# Mutating an antibody against a DUF4168 protein

The target is a DUF4168 domain-containing protein from Saccharospirillum sp. Its site is helical and rich in glutamate and aspartate.

Target sequence: MSHLKWLVTGLTLVVAAALSPAMAEDGAANVDDAQLEQFAAALTDVRDLGNEYSEQIASAESQEEARELQQEAQVEMVAAVEDTGMTVAEYNQIAEQMSQSPELMERVQTMLQ

Starting antibody Fv: VH: QVQLVQSGAEVKKPGSSVKVSCKASGGSLYRSRISWVRQAPGQGLEWMGWINVVMGRKNYAQKFQGRVIITADESSNTAYMELNSLKSEDTAVYYCAKLRRGSSIADHFQNKKESNIWGQGTMVTVSS VL: DIVLTQTPLSLPVSLGDQASISCRSSQSLLDDSGNNYLHWYLQKPGQSPKLLIYKVSFRASGVPDRFSGSGSGTDFTLKISRVEAEDLGVYFCSQGVNIREITFGAGTKLELK

Predicted starting complex, target first:
């Protein structure tokens, strides 16, 4: 059973995968500090959830269990974002801006330390 | 901030069942994971299970498998825990809680959003 | 199943003392990302438990800096630098490395001598 194949084909995790290191490209950013703090809090929770669910999906005994876990991961990640006071759309917008702005990426990384 | 308000205390006979409710106010349970935790008098906390409300997916602690039923009604914003075949050892305070496993970095930035919320507890006394 | 063992079970103190509470896990709580999902709760008399420390060392909102947590893997410690009257109650450690199950320690009662 290939756990990487299931993780890669899990389209419900695209939001988390869009936050990969490959998103550290140049871009313009005027995100205020309060929004960026919400984003950093959400990003931490989303990454932690992604790691935990990836392990469980890799250990799934069937494709049905893996699909249920992928759906659960998405529900939990959306909840983590919303718990910060952000919408998923706002979260995704900042994530996209971060992929195009090394300066914004650095600001976020500093907040995560 | 979401608050969790539980149904009132109950006195039950051995062999019967109890169903405790947990209603959310100030927010929706829709994407929440709601856990049930009990505490016998003078004892520690014992996790019973959780429900992922929007999915209806459940996970029960092995000790309670077969005796506990955890449900949620999204339209009434209420979660429920039913415990069957009650014994005197089931005398405890029963809590519902939103126990998010993740941490929030918001506390480092003085963001006051709480990530763990507990109901007030429901005393269930099982006596003959 | 993961078992959390707390010591001591009772900790008599005077106000102003330092206090130290230990939690030992039967299995490592360290995940592949370097996170330990070990949390501390305080339950005051007649109240529900409240989150005090999450992920070993992060204070929850409103928790004073006299509370600190440390540890990794299987051994974790909660310290209170100067005990105040409002700190009295029962302290529980909790783990959630496996999102399917949550476990608690038996508790440590912090009480006046």
């Amino acid at each position: 059973m290939s756990h990487l194949k299931w993780l890669v084909t899990g389209l419900t995790l695209v939001v988390a995968a869009a936050l990969s290191p490959a998103m550290a490209e140049d871009g313009a950013a005027n995100v205020d500090d309060a929004q960026l703090e919400q984003f950093a809090a959400a990003l931490t929770d989303v990454r932690d959830l992604g790691n935990e669910y990836s392990e469980q999906i890799a250990s799934a005994e069937s494709q049905e269990e893996a699909r249920e876990l992928q759906q659960e991961a998405q529900v939990e990640m959306v909840a983590a974002v919303e718990d910060t006071g952000m919408t998923v759309a706002e979260y995704n917008q900042i994530a996209e801006q971060m992929s195009q702005s090394p300066e914004l990426m650095e600001r976020v990384q500093t907040m995560l330390q | 901030q979401v608050q969790l308000v539980q149904s009132g205390a109950e006195v039950k006979k051995p062999g019967s069942s109890v169903k405790v409710s947990c209603k959310a106010s100030g927010g929706s349970l829709y994407r929440s994971r709601i856990s049930w935790v009990r505490q016998a008098p003078g004892q520690g906390l014992e996790w019973m299970g959780w429900i992922n409300v929007v999915m209806g997916r459940k996970n029960y602690a092995q000790k309670f498998q077969g005796r506990v039923i955890i449900t949620a009604d999204e339209s009434s914003n209420t979660a429920y825990m039913e415990l069957n075949s009650l014994k005197s050892e089931d005398t405890a305070v029963y809590y519902c809680a939103k126990l998010r496993r993740g941490s929030s970095i918001a506390d480092h930035f003085q963001n006051k959003k709480e990530s763990n919320i507990w109901g007030q507890g429901t005393m269930v006394t099982v006596s003959s | 199943d993961i078992v959390l063992t707390q010591t001591p079970l009772s900790l008599p103190v005077s106000l102003g003392d330092q206090a130290s509470i230990s939690c030992r896990s039967s299995q490592s709580l360290l995940d592949d990302s370097g996170n330990n999902y070990l949390h501390w709760y305080l339950q005051k008399p007649g109240q529900s438990p409240k989150l005090l420390i999450y992920k070993v060392s992060f204070r929850a909102s409103g928790v004073p800096d006299r509370f600190s947590g440390s540890g990794s893997g299987t051994d974790f410690t909660l310290k209170i630098s100067r005990v105040e009257a409002e700190d009295l109650g029962v302290y529980f450690c909790s783990q959630g490395v496996n999102i399917r199950e949550i476990t608690f320690g038996a508790g440590t009662k912090l009480e006046l001598k």

All structures here are computed models, and the binding outcomes are predicted from them, not measured. Numbering runs sequentially along each chain. Binder residues are marked VH or VL, and unmarked residues belong to the target. Each candidate is made from, and compared with, the best design so far.

## VH K112R

Problem: Would VH K112R make predicted binding worse or better?

Solution: Neither, so it is not kept. In CDR-H3, lysine has no steady target contact, while arginine pairs with Asp45 and touches Thr84. The loss of contact between VH Ile105 and Ala41 may offset that gain.

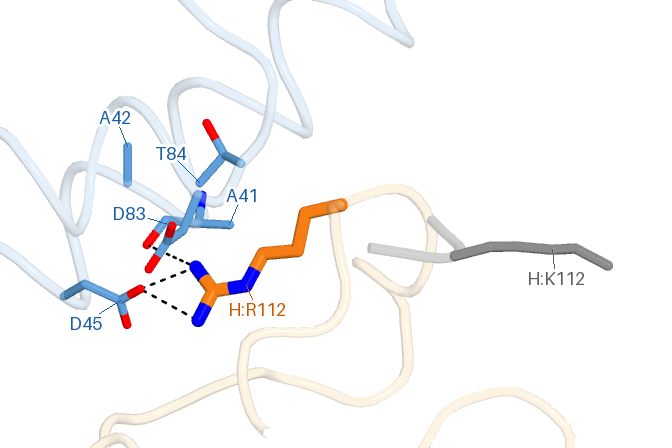
VH K112R, with the old side chain gray, the new one orange, and target residues including Asp45 and Thr84 blue. Dashes in these pictures mark polar contacts in a single prediction; the text follows the consensus of the predictions, so the two can differ.

## VH R100A

Problem: After VH R100A, how well is the antibody expected to bind?

Solution: Probably less well than before. Alanine cannot form this CDR-H3 arginine's salt bridges to Asp45 and Asp83, a likely reason why the candidate cannot be placed reliably.

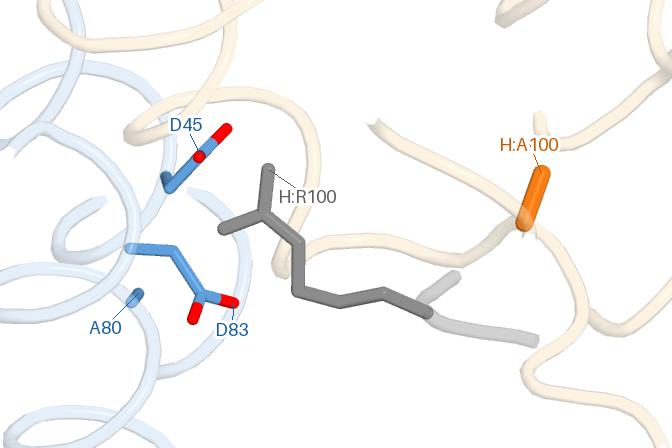
VH R100A overlaid on the earlier pose, near Asp45 and Asp83.

## VL N35D + VL R100K

Problem: Does this pair improve modelled binding?

Solution: No, it is on a par, and neither mutation stays. In CDR-L1, VL Asp35 pairs with Arg47 but faces the like charge of Asp48, formerly a hydrogen-bond partner. In CDR-L3, VL Lys100 gains a salt bridge to Glu55, while VH Arg33 loses Tyr53 and Glu72. The changes seem to cancel.

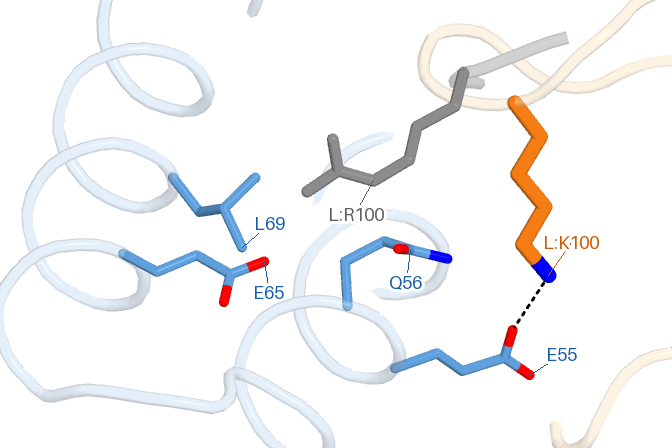
VL R100K near Glu55 and Gln56.

## VL S33P + VL K55I + VL I99L

Problem: With these mutations, is binding predicted to be more or less avid?

Solution: Less avid, it seems, and the pose is uncertain. Beforehand, VL Ser33 hydrogen-bonds to Asn51, VL Lys55 pairs with Asp48, and VL Ile99 rests against Glu52, Tyr53 and Gln56. Disturbing any of these could be responsible.

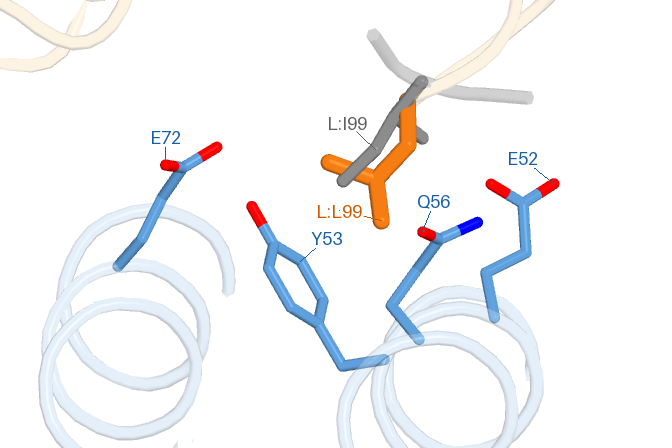
VL I99L near Glu52, Tyr53 and Gln56.

## VH G102Y + VH S115R + VL D32S

Problem: Would this combination make computed binding worse or better?

Solution: Better, and all three carry forward. VL Ser32 hydrogen-bonds to Glu55, where aspartate put like charges together. Relieving that repulsion plausibly helps, though it is not tested alone. In CDR-H3, VH Tyr102 only grazes Asp45, and VH Arg115 has no steady partner.

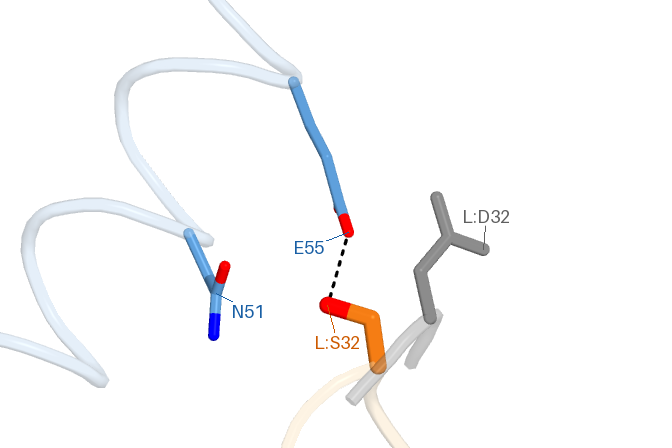
VL D32S near Asn51 and Glu55.

## VH R33S + VH R101G

Problem: How well should the antibody bind after these mutations?

Solution: Far less well, by prediction, with no dependable pose. The salt bridges from VH Arg33 to Glu72 and Glu76, and from VH Arg101 to Glu52, become impossible. At least one of these arginines probably anchors the binder.

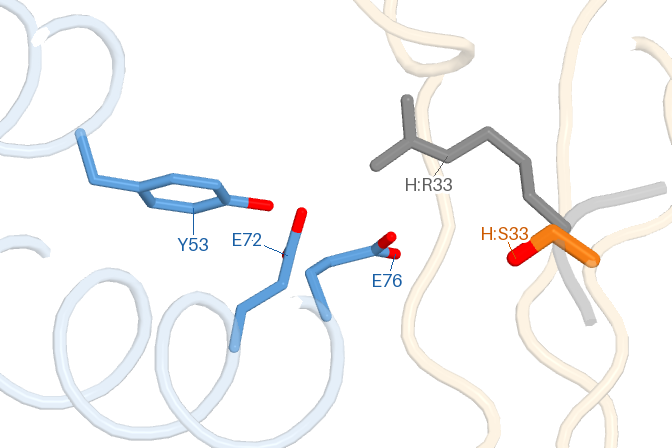
VH R33S overlaid on the earlier pose, near Tyr53, Glu72 and Glu76.

## VH M55H + VH F109L

Problem: Does this candidate improve on the best design so far?

Solution: No, predicted binding declines sharply, and the placement is unreliable. VH Met55 in CDR-H2 lies across Gln71, Glu72 and Val75, and VH Phe109 in CDR-H3 meets Glu37. Polar histidine may fit poorly, leucine may fall short, or both.

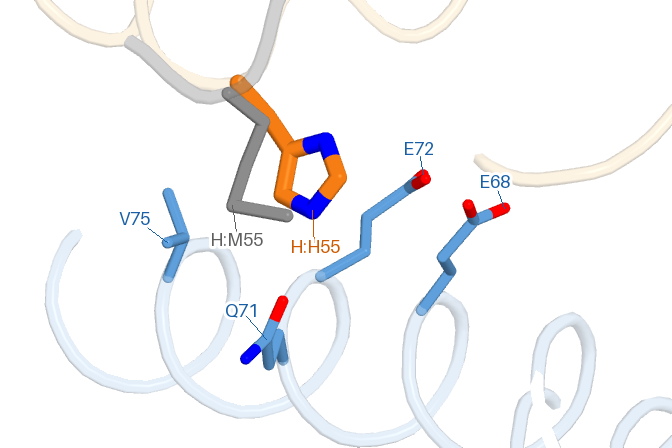
VH M55H near Gln71, Glu72 and Val75.

## VH F109Y + VL D31T

Problem: After this pair, does the modelled antibody bind more or less avidly?

Solution: More avidly, it seems, so both stay. VH Tyr109 keeps the Glu37 contact. VL Thr31 replaces an unengaged aspartate and hydrogen-bonds to Asp48. Shedding negative charge may suit this acidic surface, but the pose also shifts, and neither mutation can take sole credit.

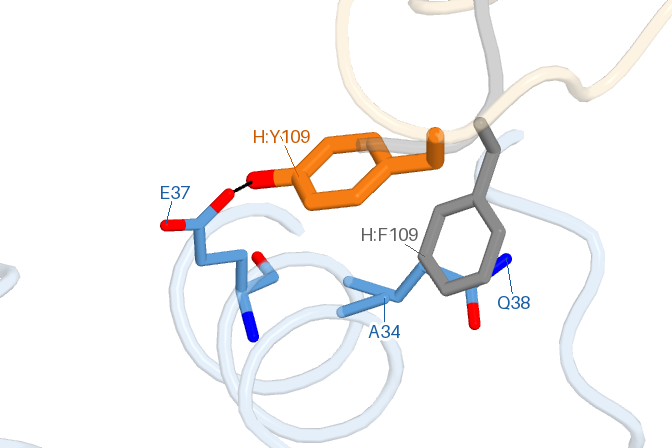
VH F109Y near Glu37 and Gln38, with the old binder overlaid on the new pose.

## VH R31L + VH R100P

Problem: Would these replacements make predicted binding worse or better?

Solution: Worse. In CDR-H1, VH Leu31 gives up a salt bridge to Glu82 and only brushes Val75 and Val78. VH Pro100 loses the arginine's bridges, now to Glu76 and Asp83. This candidate alone cannot separate the effects.

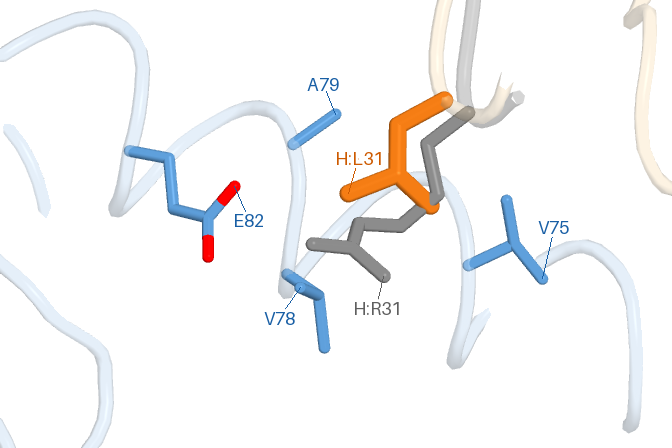
VH R31L near Val75, Val78, Ala79 and Glu82.

## VH V54K + VL I99K

Problem: With these lysines, how well is the antibody expected to bind?

Solution: Probably less well. VH Lys54 still touches Val75, but VL Lys99 loses isoleucine's contacts with Glu52, Tyr53 and Glu76, and VH Arg100 loses its Asp83 bridge. Extra positive charge apparently does not help everywhere.

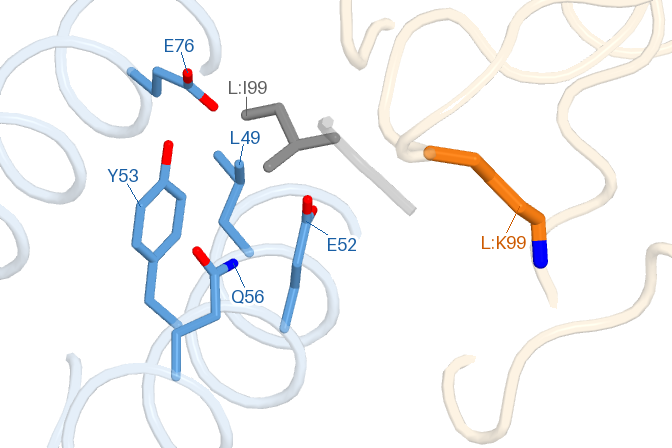
VL I99K near Glu52, Tyr53 and Glu76.

## VH R31L

Problem: Does VH R31L alone improve computed binding?

Solution: Yes, and it is kept. Leucine forgoes the Glu82 bridge and settles against Val78 and Ala79, which likely suit a nonpolar side chain. The pose shifts, and VH Arg33 hydrogen-bonds to Tyr53. This points to VH R100P as the cause of the earlier pair's decline.

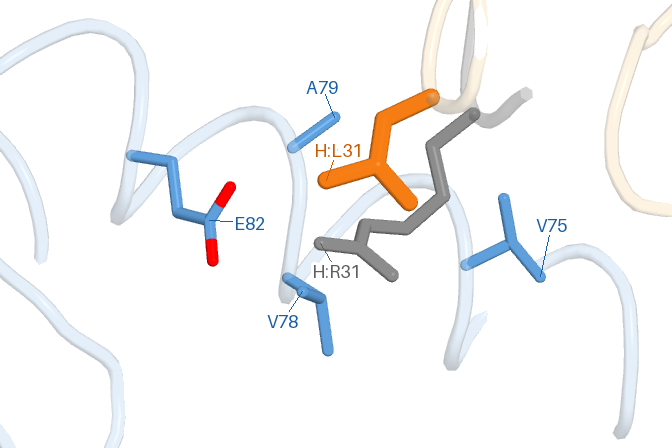
VH R31L beside Val78, Ala79 and Glu82.

## VH S103A + VH Q110I

Problem: After these CDR-H3 mutations, is predicted binding more or less avid?

Solution: Less avid, it seems. VH Ala103 loses serine's contact with Ala41, and VH Ile110 finds no partner where glutamine skimmed Ala34 and Gln38. A shifted pose draws VH Leu31 off Val78 and Ala79, which may contribute.

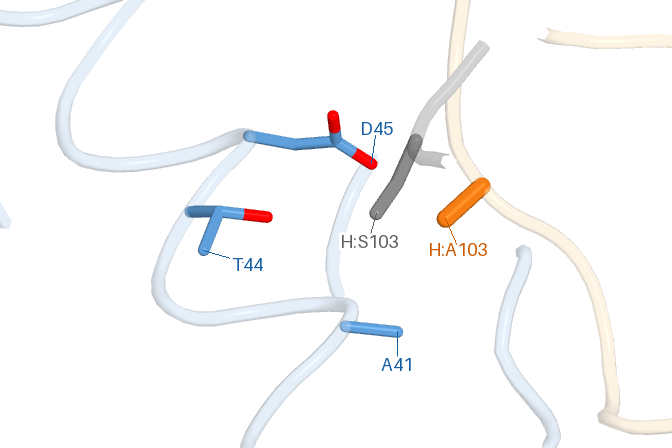
VH S103A near Ala41, Thr44 and Asp45.

## VH L31I + VH V54T

Problem: Would this pair make modelled binding worse or better?

Solution: Worse. VH Ile31 retains Val78 and Ala79, but VH Thr54 loses Val75. A hydroxyl may be unwelcome on that nonpolar patch, although isoleucine's different branching could also matter.

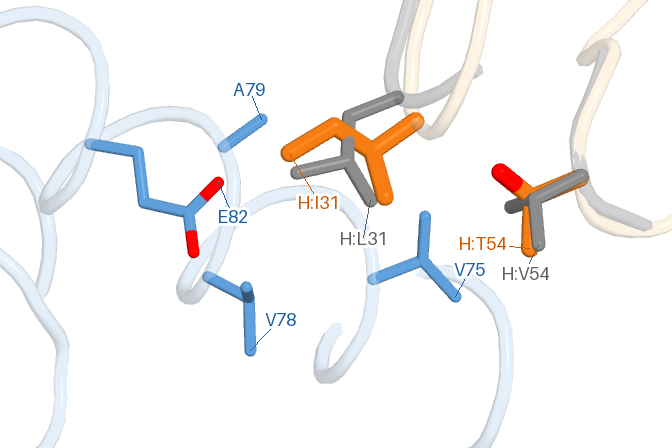
VH L31I + VH V54T near Val75, Val78 and Ala79.

## VH N52L + VL V56A

Problem: How well is this candidate expected to bind?

Solution: Probably better than before, and both mutations carry forward. In CDR-H2, VH Leu52 presses against Glu72 and Val75, which asparagine hardly reached, plausibly extending the nonpolar contact. VL position 56 has no steady contact either way, though an indirect effect is possible.

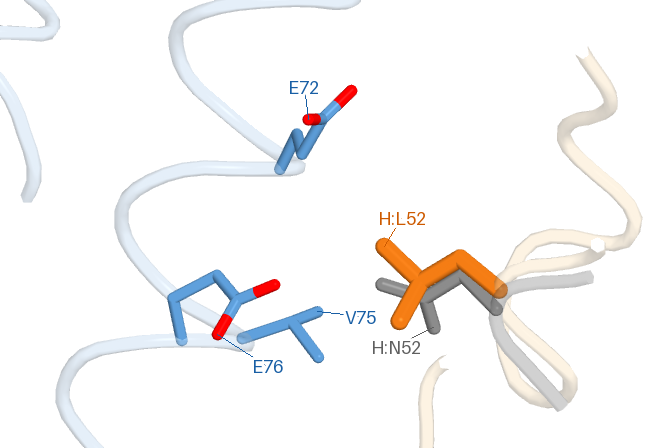
VH N52L near Glu72, Val75 and Glu76.

## VH Y30S + VH L99M + VH I105F + VH K112R

Problem: Does this set improve predicted binding?

Solution: Yes, and all four stay. VH Phe105 meets Thr44, whereas isoleucine met Ala41 and Leu112. VH Arg112 gains a bridge to Asp45 and a hydrogen bond to the Ala41 backbone. VH positions 30 and 99 remain unengaged. VH K112R alone was neutral earlier, so the gain may depend on the other mutations or the changed background.

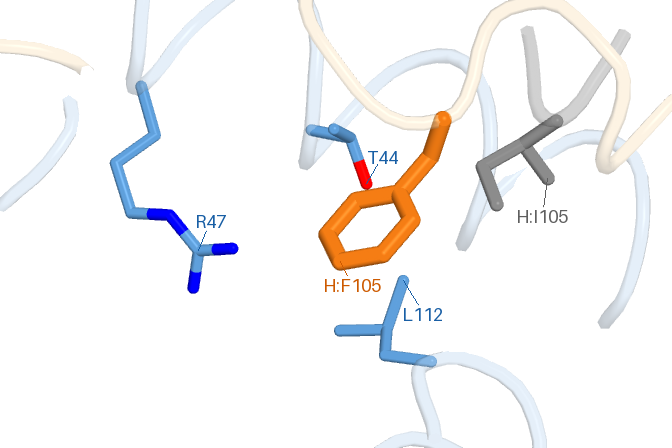
VH I105F near Thr44 and Leu112, with the old binder overlaid on the new pose.

## VH R100W + VH S103Y + VH K113H + VL Y37N

Problem: With these mutations, does the modelled antibody bind more or less avidly?

Solution: Less avidly, it seems. VH Trp100 loses the Asp83 bridge, and hydrogen bonds disappear at VH Tyr103 (to Asp45), VH His113 (to the Asp83 backbone) and VL Asn37 (to Glu52). Any of these polar losses could matter.

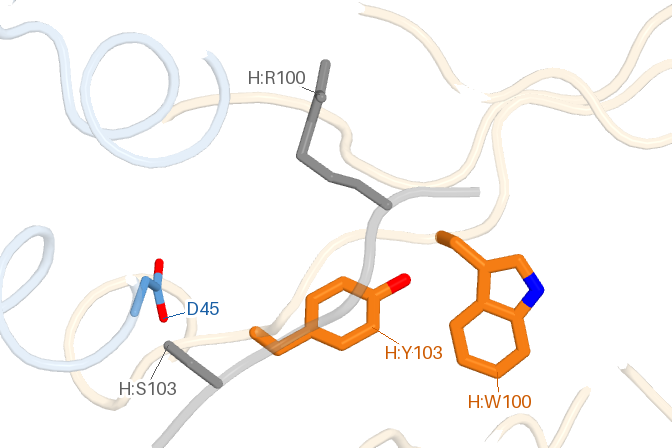
VH S103Y + VH R100W near Asp45, with the old binder overlaid on the new pose.

## VH L52F + VH R100G

Problem: Would this pair make computed binding worse or better?

Solution: Far worse. VH Phe52 keeps Glu72 and Val75 and adds Glu76, but VH Gly100 loses Ala79 and Asp83. The missing arginine is the likelier cause, though the bulkier ring is not tested alone.

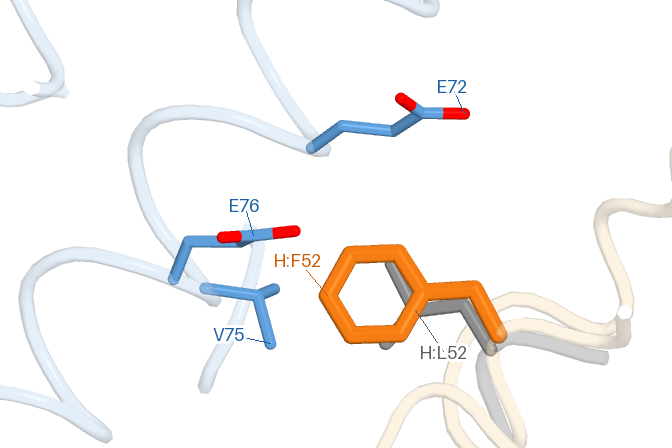
VH L52F near Glu72, Val75 and Glu76.

## What this target wants from a binder

The best design overall is predicted to bind far better than the start, with a confidently modelled interface. It carries VH Y30S + R31L + N52L + L99M + G102Y + I105F + F109Y + K112R + S115R and VL D31T + D32S + V56A.

Final sequence: VH: QVQLVQSGAEVKKPGSSVKVSCKASGGSLSLSRISWVRQAPGQGLEWMGWILVVMGRKNYAQKFQGRVIITADESSNTAYMELNSLKSEDTAVYYCAKMRRYSSFADHYQNRKERNIWGQGTMVTVSS VL: DIVLTQTPLSLPVSLGDQASISCRSSQSLLTSSGNNYLHWYLQKPGQSPKLLIYKASFRASGVPDRFSGSGSGTDFTLKISRVEAEDLGVYFCSQGVNIREITFGAGTKLELK

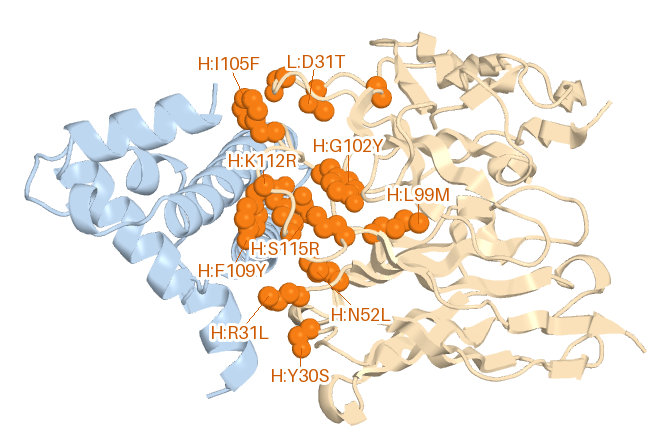
The final complex, with the target pale blue, the binder pale orange and the mutated side chains as orange spheres.

The predictions favor arginines placed against the target's acids: VH Arg33 at Glu72 and Glu76, VH Arg57 at Glu65, Glu68 and Glu72, VH Arg100 at Asp83, VH Arg101 at Glu52, and VH Arg112 and VH Arg115 at Asp45.

They also favor nonpolar side chains at VH 31, 52, 54 and 55 over the patch formed by Val75, Val78 and Ala79, with VL Ile99 against Tyr53. Aromatic rings at VH 105 and 109 cover the helix from Glu37 to Thr44. Neutral hydrogen-bonding residues at VL 31, 32, 35 and 37 suit Asp48, Glu52 and Glu55.

The models argue against replacing VH Arg100, since every candidate lacking it fares worse. More tentatively, because the mutations come in groups, they disfavor aspartate at VL 31 and 32 and polar or charged replacements at VH 54, VH 55 and VL 99.